The target is a cupin type-2 domain-containing protein from Bacillota, and this sequence may be just one domain of it: MIIVNADLVQSDNRPAVLLKTLFSEKDLDGGRAKFGVITIPPKTRVPLHGMGSHEEDEYSIVIKGSIIAGSNHQEYRMNVGDASLIPAGEEHWAYNDGDEECQIVWVLVKR

The site takes in an edge of its strands and the neighbouring loops. Against it we have a nanobody, which starts as: EVQLVESGGGLVQPGGSLRLSCAASGRTISDFDMGWFRQAPGQEREFVALIKSSDGSTDYSDSAKGRFTISRDNAKNTVYLQMNSLKPEDTGVYFCAAELPRGLYEQYWGQGTQVTVSS

Structure prediction before any mutation:
Amino acid sequence: MIIVNADLVQSDNRPAVLLKTLFSEKDLDGGRAKFGVITIPPKTRVPLHGMGSHEEDEYSIVIKGSIIAGSNHQEYRMNVGDASLIPAGEEHWAYNDGDEECQIVWVLVKR
Amino acid sequence: EVQLVESGGGLVQPGGSLRLSCAASGRTISDFDMGWFRQAPGQEREFVALIKSSDGSTDYSDSAKGRFTISRDNAKNTVYLQMNSLKPEDTGVYFCAAELPRGLYEQYWGQGTQVTVSS
């Protein structure tokens, strides 16, 4: 019998900000949405610098940790259970100022 | 997966210069926004420089403007940070980072290279 602890098996350059797409537009005829989870480590900003935006509407909910979300020159603390809706084209950013990872379930919906 | 390995750090006198390199493997850096960040002991990691994949435009922190230059060589899959007129406050560990600019910004980070500016 050979035993390995998975936490001790090293991958030195795994994604720091981990994105998992669970469903996409291609999963349905005429599909308009992507659905997934993002994991943001402590002291980590998304995007790295500046603002992000996209053509889809973004629905999200925090399921672990907390995050500071910024848009339209306003900042919001989002804790577990807090949800946001970012309309298509709106510039935004997020920063995990905490000491634990933040996990967010997200949906991108095409207009 | 992307692996990032920084090099070129070391000890240098104030006013000196260093060129940091970030060699990428696994995927071509042409798809990524690439950046340099630094961390002094007891401080949070701070932004130094970014170069965008879309048009090669650059941005710098206030402390880096005029002294540091980020560049990329897609053929060598490598990003550089030329650091001139170095000061003791530039001391820290310098990290290379890669971010996919499309969608939701998957990120990769290197392990860092030490830069020490001391007389």
């Amino acid at each position: 019998m050979i035993i390995v602890n998975a936490d001790l098996v090293q991958s030195d350059n795994r994604p720091a900000v981990l994105l998992k797409t669970l469903f996409s537009e291609k999963d349905l005829d005429g599909g308009r949405a992507k659905f997934g989870v993002i994991t943001i480590p402590p002291k980590t900003r998304v995007p790295l610098h500046g603002m992000g935006s996209h053509e889809e509407d973004e629905y999200s909910i925090v399921i672990k940790g907390s995050i500071i979300a910024g848009s339209n020159h306003q900042e919001y603390r989002m804790n577990v259970g807090d949800a946001s809706l970012i309309p298509a084209g709106e510039e935004h950013w997020a920063y995990n100022d905490g000491d634990e990872e933040c996990q967010i379930v997200w949906v991108l919906v095409k207009r | 997966e992307v692996q990032l390995v920084e090099s070129g750090g070391g000890l240098v006198q104030p006013g000196g210069s260093l060129r940091l390199s970030c060699a990428a493997s696994g995927r071509t850096i042409s798809d990524f926004d690439m950046g340099w960040f630094r961390q002094a002991p007891g401080q949070e990691r701070e932004f130094v420089a970014l170069i965008k994949s879309s048009d090669g435009s650059t941005d710098y922190s206030d402390s880096a403007k005029g002294r540091f230059t980020i560049s990329r060589d897609n053929a060598k899959n490598t990003v550089y940070l030329q650091m001139n007129s170095l000061k003791p406050e530039d001391t820290g560990v310098y990290f290379c980072a890669a971010e996919l600019p499309r969608g939701l910004y998957e990120q990769y980070w290197g392990q860092g290279t030490q830069v020490t500016v001391s007389s």

Numbering runs sequentially along each chain, not by an antibody scheme. Every structure and every change in binding here is computed, and none is confirmed by measurement.

At the outset, the nanobody's CDR3 lies along the target's Pro15 to Leu19 and Arg45 to Ser53. Target Leu48 sits among several binder side chains, and His49 meets binder Phe47 and Asp59. Each variant is compared with the best design so far, which we call the template.

We begin with Tyr105Lys/Glu106Trp in CDR3. Tyr105 rests on the target's Val46, Pro47 and Gly52 and hydrogen-bonds to the Ser53 backbone, while Glu106 only brushes Pro15 and Val17 to Leu19. The variant is predicted to bind far more weakly. No reliable pose emerges, so we cannot tell which mutation is responsible.

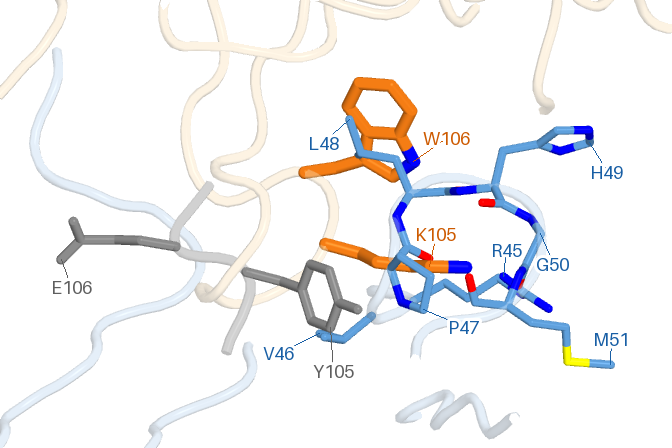
Tyr105Lys/Glu106Trp laid onto the template's pose near target Arg45 to Met51, with old side chains gray, new ones orange and target residues blue. Here and below, any dashes link polar atoms that lie close in one sampled model; some don't hold up in repeat predictions, and the text doesn't count them.

Next is Glu99Pro. This CDR3 glutamate lies against target Pro47 and Leu48 and hydrogen-bonds to the Leu48 backbone. Predicted binding is much weaker, and the complex has no dependable model. Proline cannot make that side-chain bond and also constrains the loop, either of which could matter.

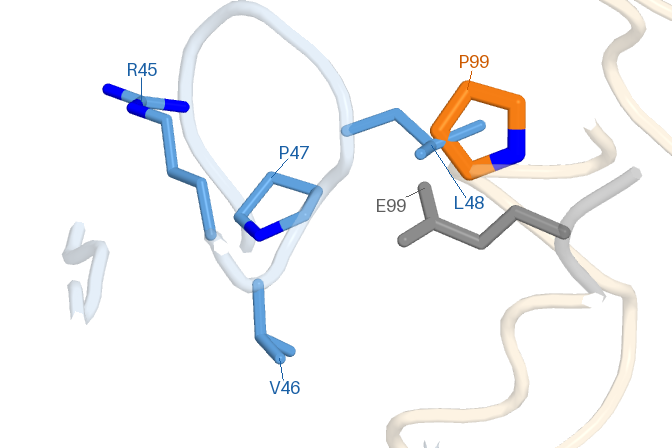
Glu99Pro laid onto the template's pose beside target Arg45 to Leu48.

Tyr108Leu replaces a CDR3 ring that leans on target Pro15. It is expected to hurt. Leucine only grazes Arg14 and Pro15, and binder Glu106 comes near the like charge of target Asp12. Perhaps leucine gives up the packing and offers nothing in exchange.

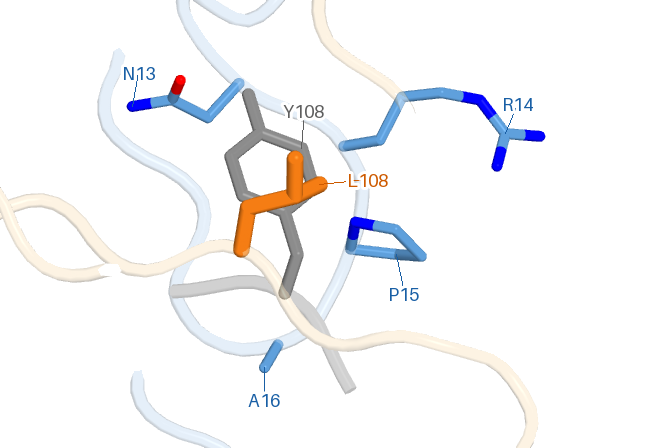
Tyr108Leu with target Asn13 to Ala16.

Tyr105Trp enlarges the ring that covers target Val46, Pro47 and Gly52 and bonds to Ser53. Predicted binding is about the same. Tryptophan keeps the packing without the hydrogen bond, which suggests that bond is dispensable.

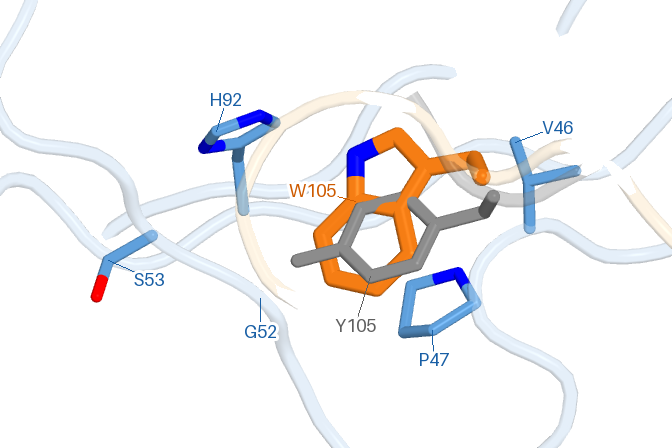
Tyr105Trp with target Val46, Pro47, Gly52 and Ser53.

Glu99Tyr/Tyr108Met changes both the residue bonded to target Leu48 and the ring on Pro15. This pair is expected to hurt badly. Tyr99 keeps Pro47 but leaves Leu48, bonding to the His49 backbone instead, and Met108 moves to target Asp12. Binder Ala97 also loses Leu48, and binder Glu44 its bond to target Tyr95. A looser hold on Leu48 is a plausible cause, though neither mutation is isolated.

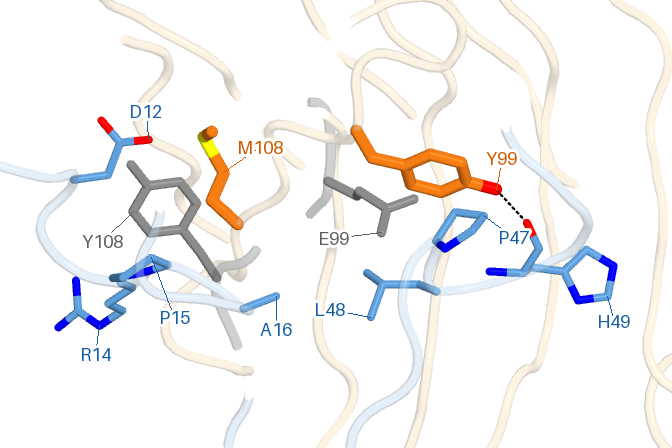
Glu99Tyr/Tyr108Met with target Asp12, Pro15 and Pro47 to His49.

Now consider Ala97Trp, at the base of CDR3, where the alanine's methyl group touches target Leu48. The variant is predicted to bind much more weakly and finds no convincing pose. There is probably no room for so large a ring.

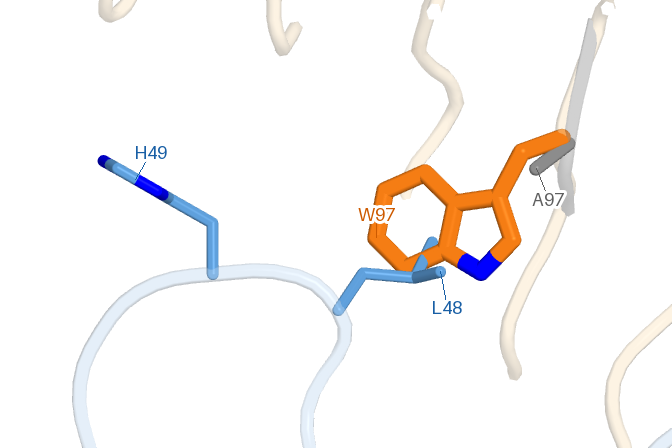
Ala97Trp laid onto the template's pose by target Leu48 and His49.

In Asp59Pro/Ala98Pro, the CDR2 aspartate both touches and hydrogen-bonds to target His49, while the CDR3 alanine hardly reaches Leu48. Predicted binding is far weaker, with no trustworthy pose. The lost histidine bond could be responsible, as could backbone strain from either proline.

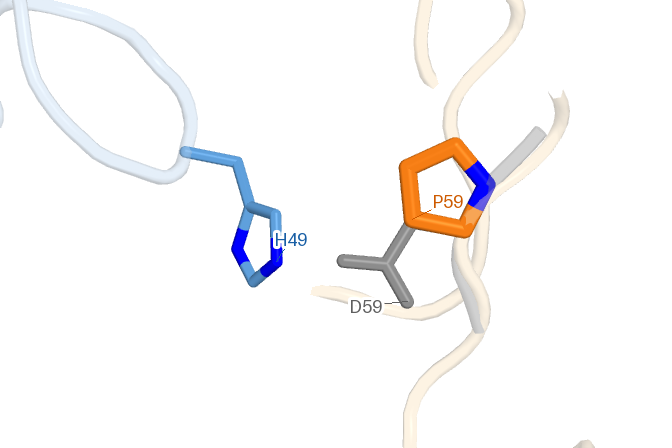
Asp59Pro laid onto the template's pose next to target His49.

Leu50Phe alters a CDR2 residue that just skims target Leu48 and His49. It is expected to make little difference. The ring does pack against both, but binder Trp109 loses target Ala16, and binder Glu106 nears target Asp12. The gains and losses may simply cancel.

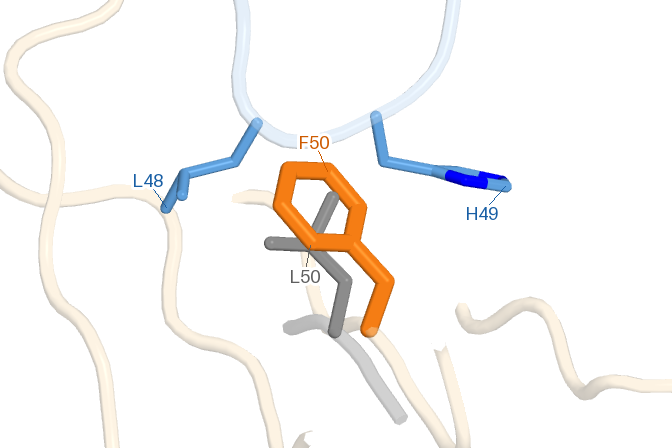
Leu50Phe with target Leu48 and His49.

Ala97Ser/Leu104Phe changes the methyl group on target Leu48 and a CDR3 leucine on target Leu19. The pair is predicted to bind much more weakly. Phe104 adds contacts with the target's Trp106 and Leu108, but Ser97 nearly lets go of Leu48 and the pose shifts. Binder Gln107 loses its hydrogen bonds to Ala16 and Arg45 and its packing on Val17. The added contacts apparently cannot offset that disruption, whichever mutation causes it.

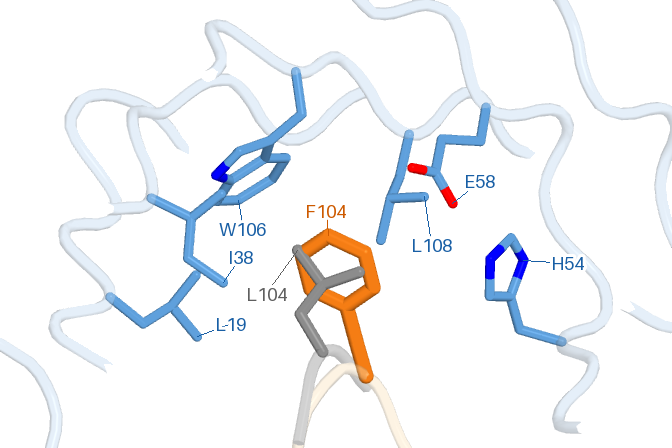
Leu104Phe with target Leu19, Trp106 and Leu108.

Leu50Ile/Tyr105Phe/Tyr108Arg involves the light contact near target His49, the ring over Val46 and Pro47, and the ring on Pro15. Predicted binding is stronger, and this variant becomes the template. Ile50 settles against His49, and Phe105 keeps the tyrosine's packing, now touching Ser53 without bonding to it. Arg108 only brushes Ala16, and binder Gln107 loses its backbone bond there. Closer packing on His49 may contribute, but we cannot divide the credit.

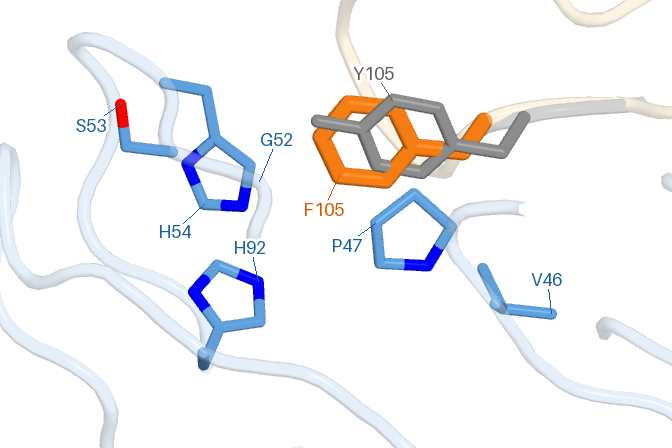
Tyr105Phe with target Val46, Pro47, Gly52 and Ser53.

On this template, Ala97Ser/Arg108Lys changes the alanine on target Leu48 and the arginine grazing Ala16. It is expected to hurt greatly, and no reliable pose is found. Lysine keeps the charge, and Ser97 has now appeared in two large predicted losses. Suspicion therefore falls on a polar hydroxyl beside Leu48, although serine is never tested alone.

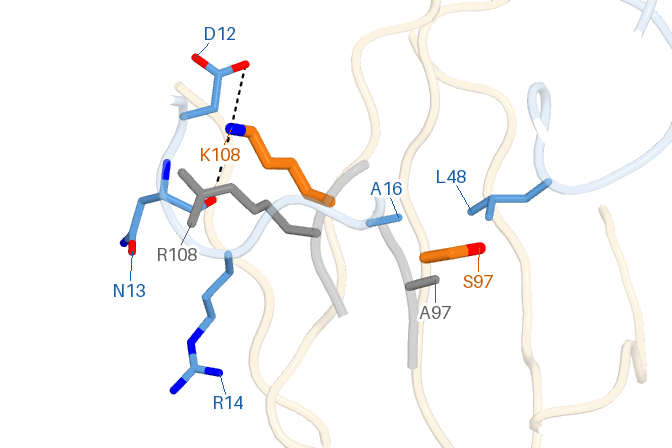
Ala97Ser/Arg108Lys with target Asp12, Arg14, Ala16 and Leu48.

Then comes Leu104Tyr/Phe105Asp. In the template, Leu104 touches the target's Leu19, Trp106 and Leu108, and Phe105 covers Val46, Pro47, Gly52 and Ser53. The variant is predicted to bind more weakly. Tyr104 bonds to target Glu56 but keeps only Leu108 of its earlier partners, while Asp105 touches just Ile38 and Val46. Binder Glu106 also leaves Leu19. Reduced nonpolar packing is the likely cost.

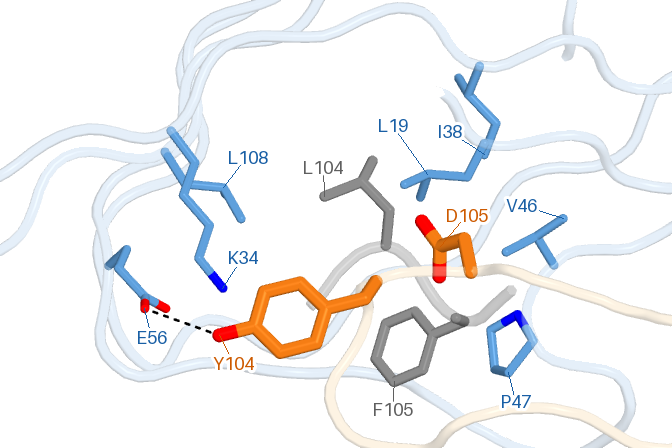
Leu104Tyr/Phe105Asp with target Leu19, Ile38, Val46, Glu56 and Leu108.

Gly103Ser/Phe105Tyr adds a side chain to a CDR3 glycine that scarcely meets target His54 and Leu108, and returns the hydroxyl to the ring over Val46 and Pro47. This is expected to help, and both mutations enter the template. Tyr105 regains the bond to the Ser53 backbone, while Ser103 merely grazes Leu19. Serine might steady the loop, but the contacts do not settle the cause.

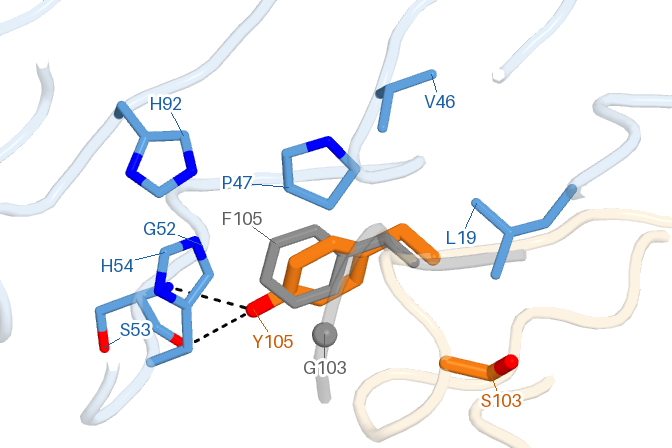
Gly103Ser/Phe105Tyr with target Leu19, Val46, Pro47 and Ser53.

Ile50Lys/Ser103Gly/Leu104Phe replaces the isoleucine on target His49, the serine near Leu19, and the leucine on Leu19, Trp106 and Leu108. Predicted binding is much weaker, and the pose is too uncertain to interpret. A charge crowded against His49, a floppier loop or the bulkier ring could each play a part.

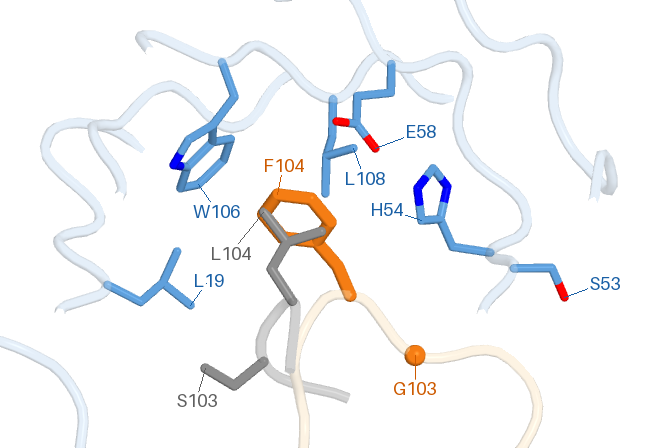
Ser103Gly/Leu104Phe with target Leu19, His54, Trp106 and Leu108.

Ala98Val changes a CDR3 residue with no consistent target contact. It is predicted to bind more weakly. Valine only just reaches target Leu48, so the contacts do not explain this. Its branched side chain may disturb the base of the loop.

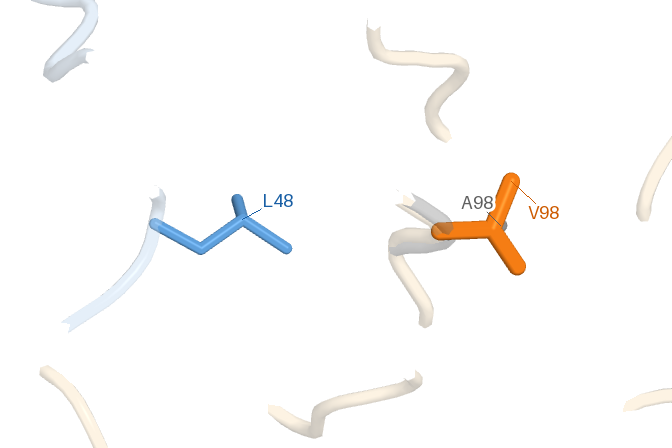
Ala98Val with target Leu48.

Tyr105Arg exchanges the ring on target Val46, Pro47 and Gly52, along with its Ser53 bond, for a long, charged side chain. The variant is predicted to bind more tightly and becomes the template. Arginine keeps Val46 and Pro47, presumably through its nonpolar stem, and binder Ser103 now touches target His54 and hydrogen-bonds to Glu56. The benefit may therefore be indirect, coming from how the loop settles.

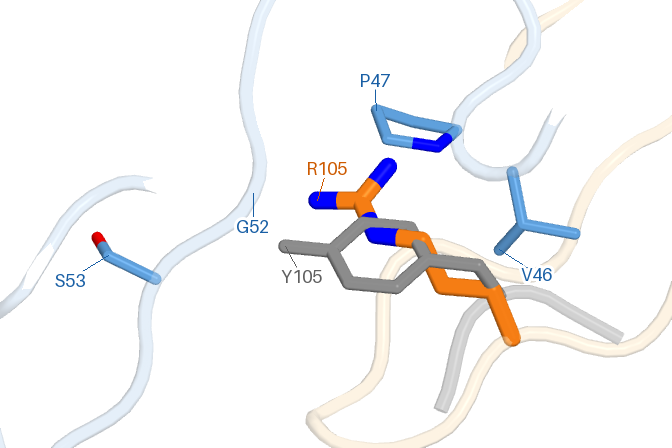
Tyr105Arg with target Val46, Pro47, Gly52 and Ser53.

That variant is the best overall. It carries Leu50Ile/Gly103Ser/Tyr105Arg/Tyr108Arg and is predicted to bind far more tightly than the starting nanobody, with a confidently modelled interface. Its sequence is: EVQLVESGGGLVQPGGSLRLSCAASGRTISDFDMGWFRQAPGQEREFVAIIKSSDGSTDYSDSAKGRFTISRDNAKNTVYLQMNSLKPEDTGVYFCAAELPRSLREQRWGQGTQVTVSS

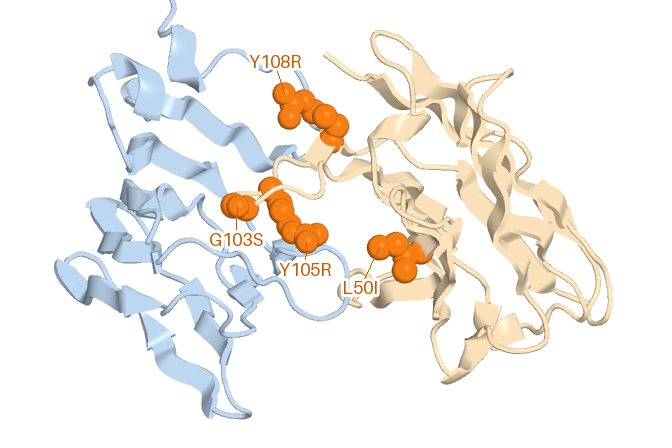
The final complex, with the target pale blue, the binder pale orange and side chains that differ from the start as orange spheres.

So what does this target want? The predictions favor a close, largely nonpolar enclosure for its Leu48, formed by binder Phe37, Ala97, Gln107 and Trp109, with Glu99 bonding to the backbone. At target His49 they favor keeping Asp59 as a hydrogen-bond partner, with Phe47 and Ile50 packed alongside. Binder Gln107 also pairs with the target's Val17 backbone, and Glu44 forms a salt bridge with Lys43, though neither is mutated here.

Along CDR3, they favor alanine at 97 and 98, a small polar serine at 103 within reach of target Glu56, and leucine at 104 against the target's Leu19, Trp106 and Leu108. Position 105 appears to need a side chain that spans Val46 and Pro47, which aromatic rings do and arginine does with the better predicted result. Arginine is accommodated at 108, without evidence of its own contribution.

The predictions argue against bulk at 97 or 98, replacing Glu99, and leucine at 108. With less certainty, because these come only in combinations, they also disfavor serine at 97, proline at 59 or 98, lysine at 50, aromatic rings at 104, and aspartate or lysine at 105.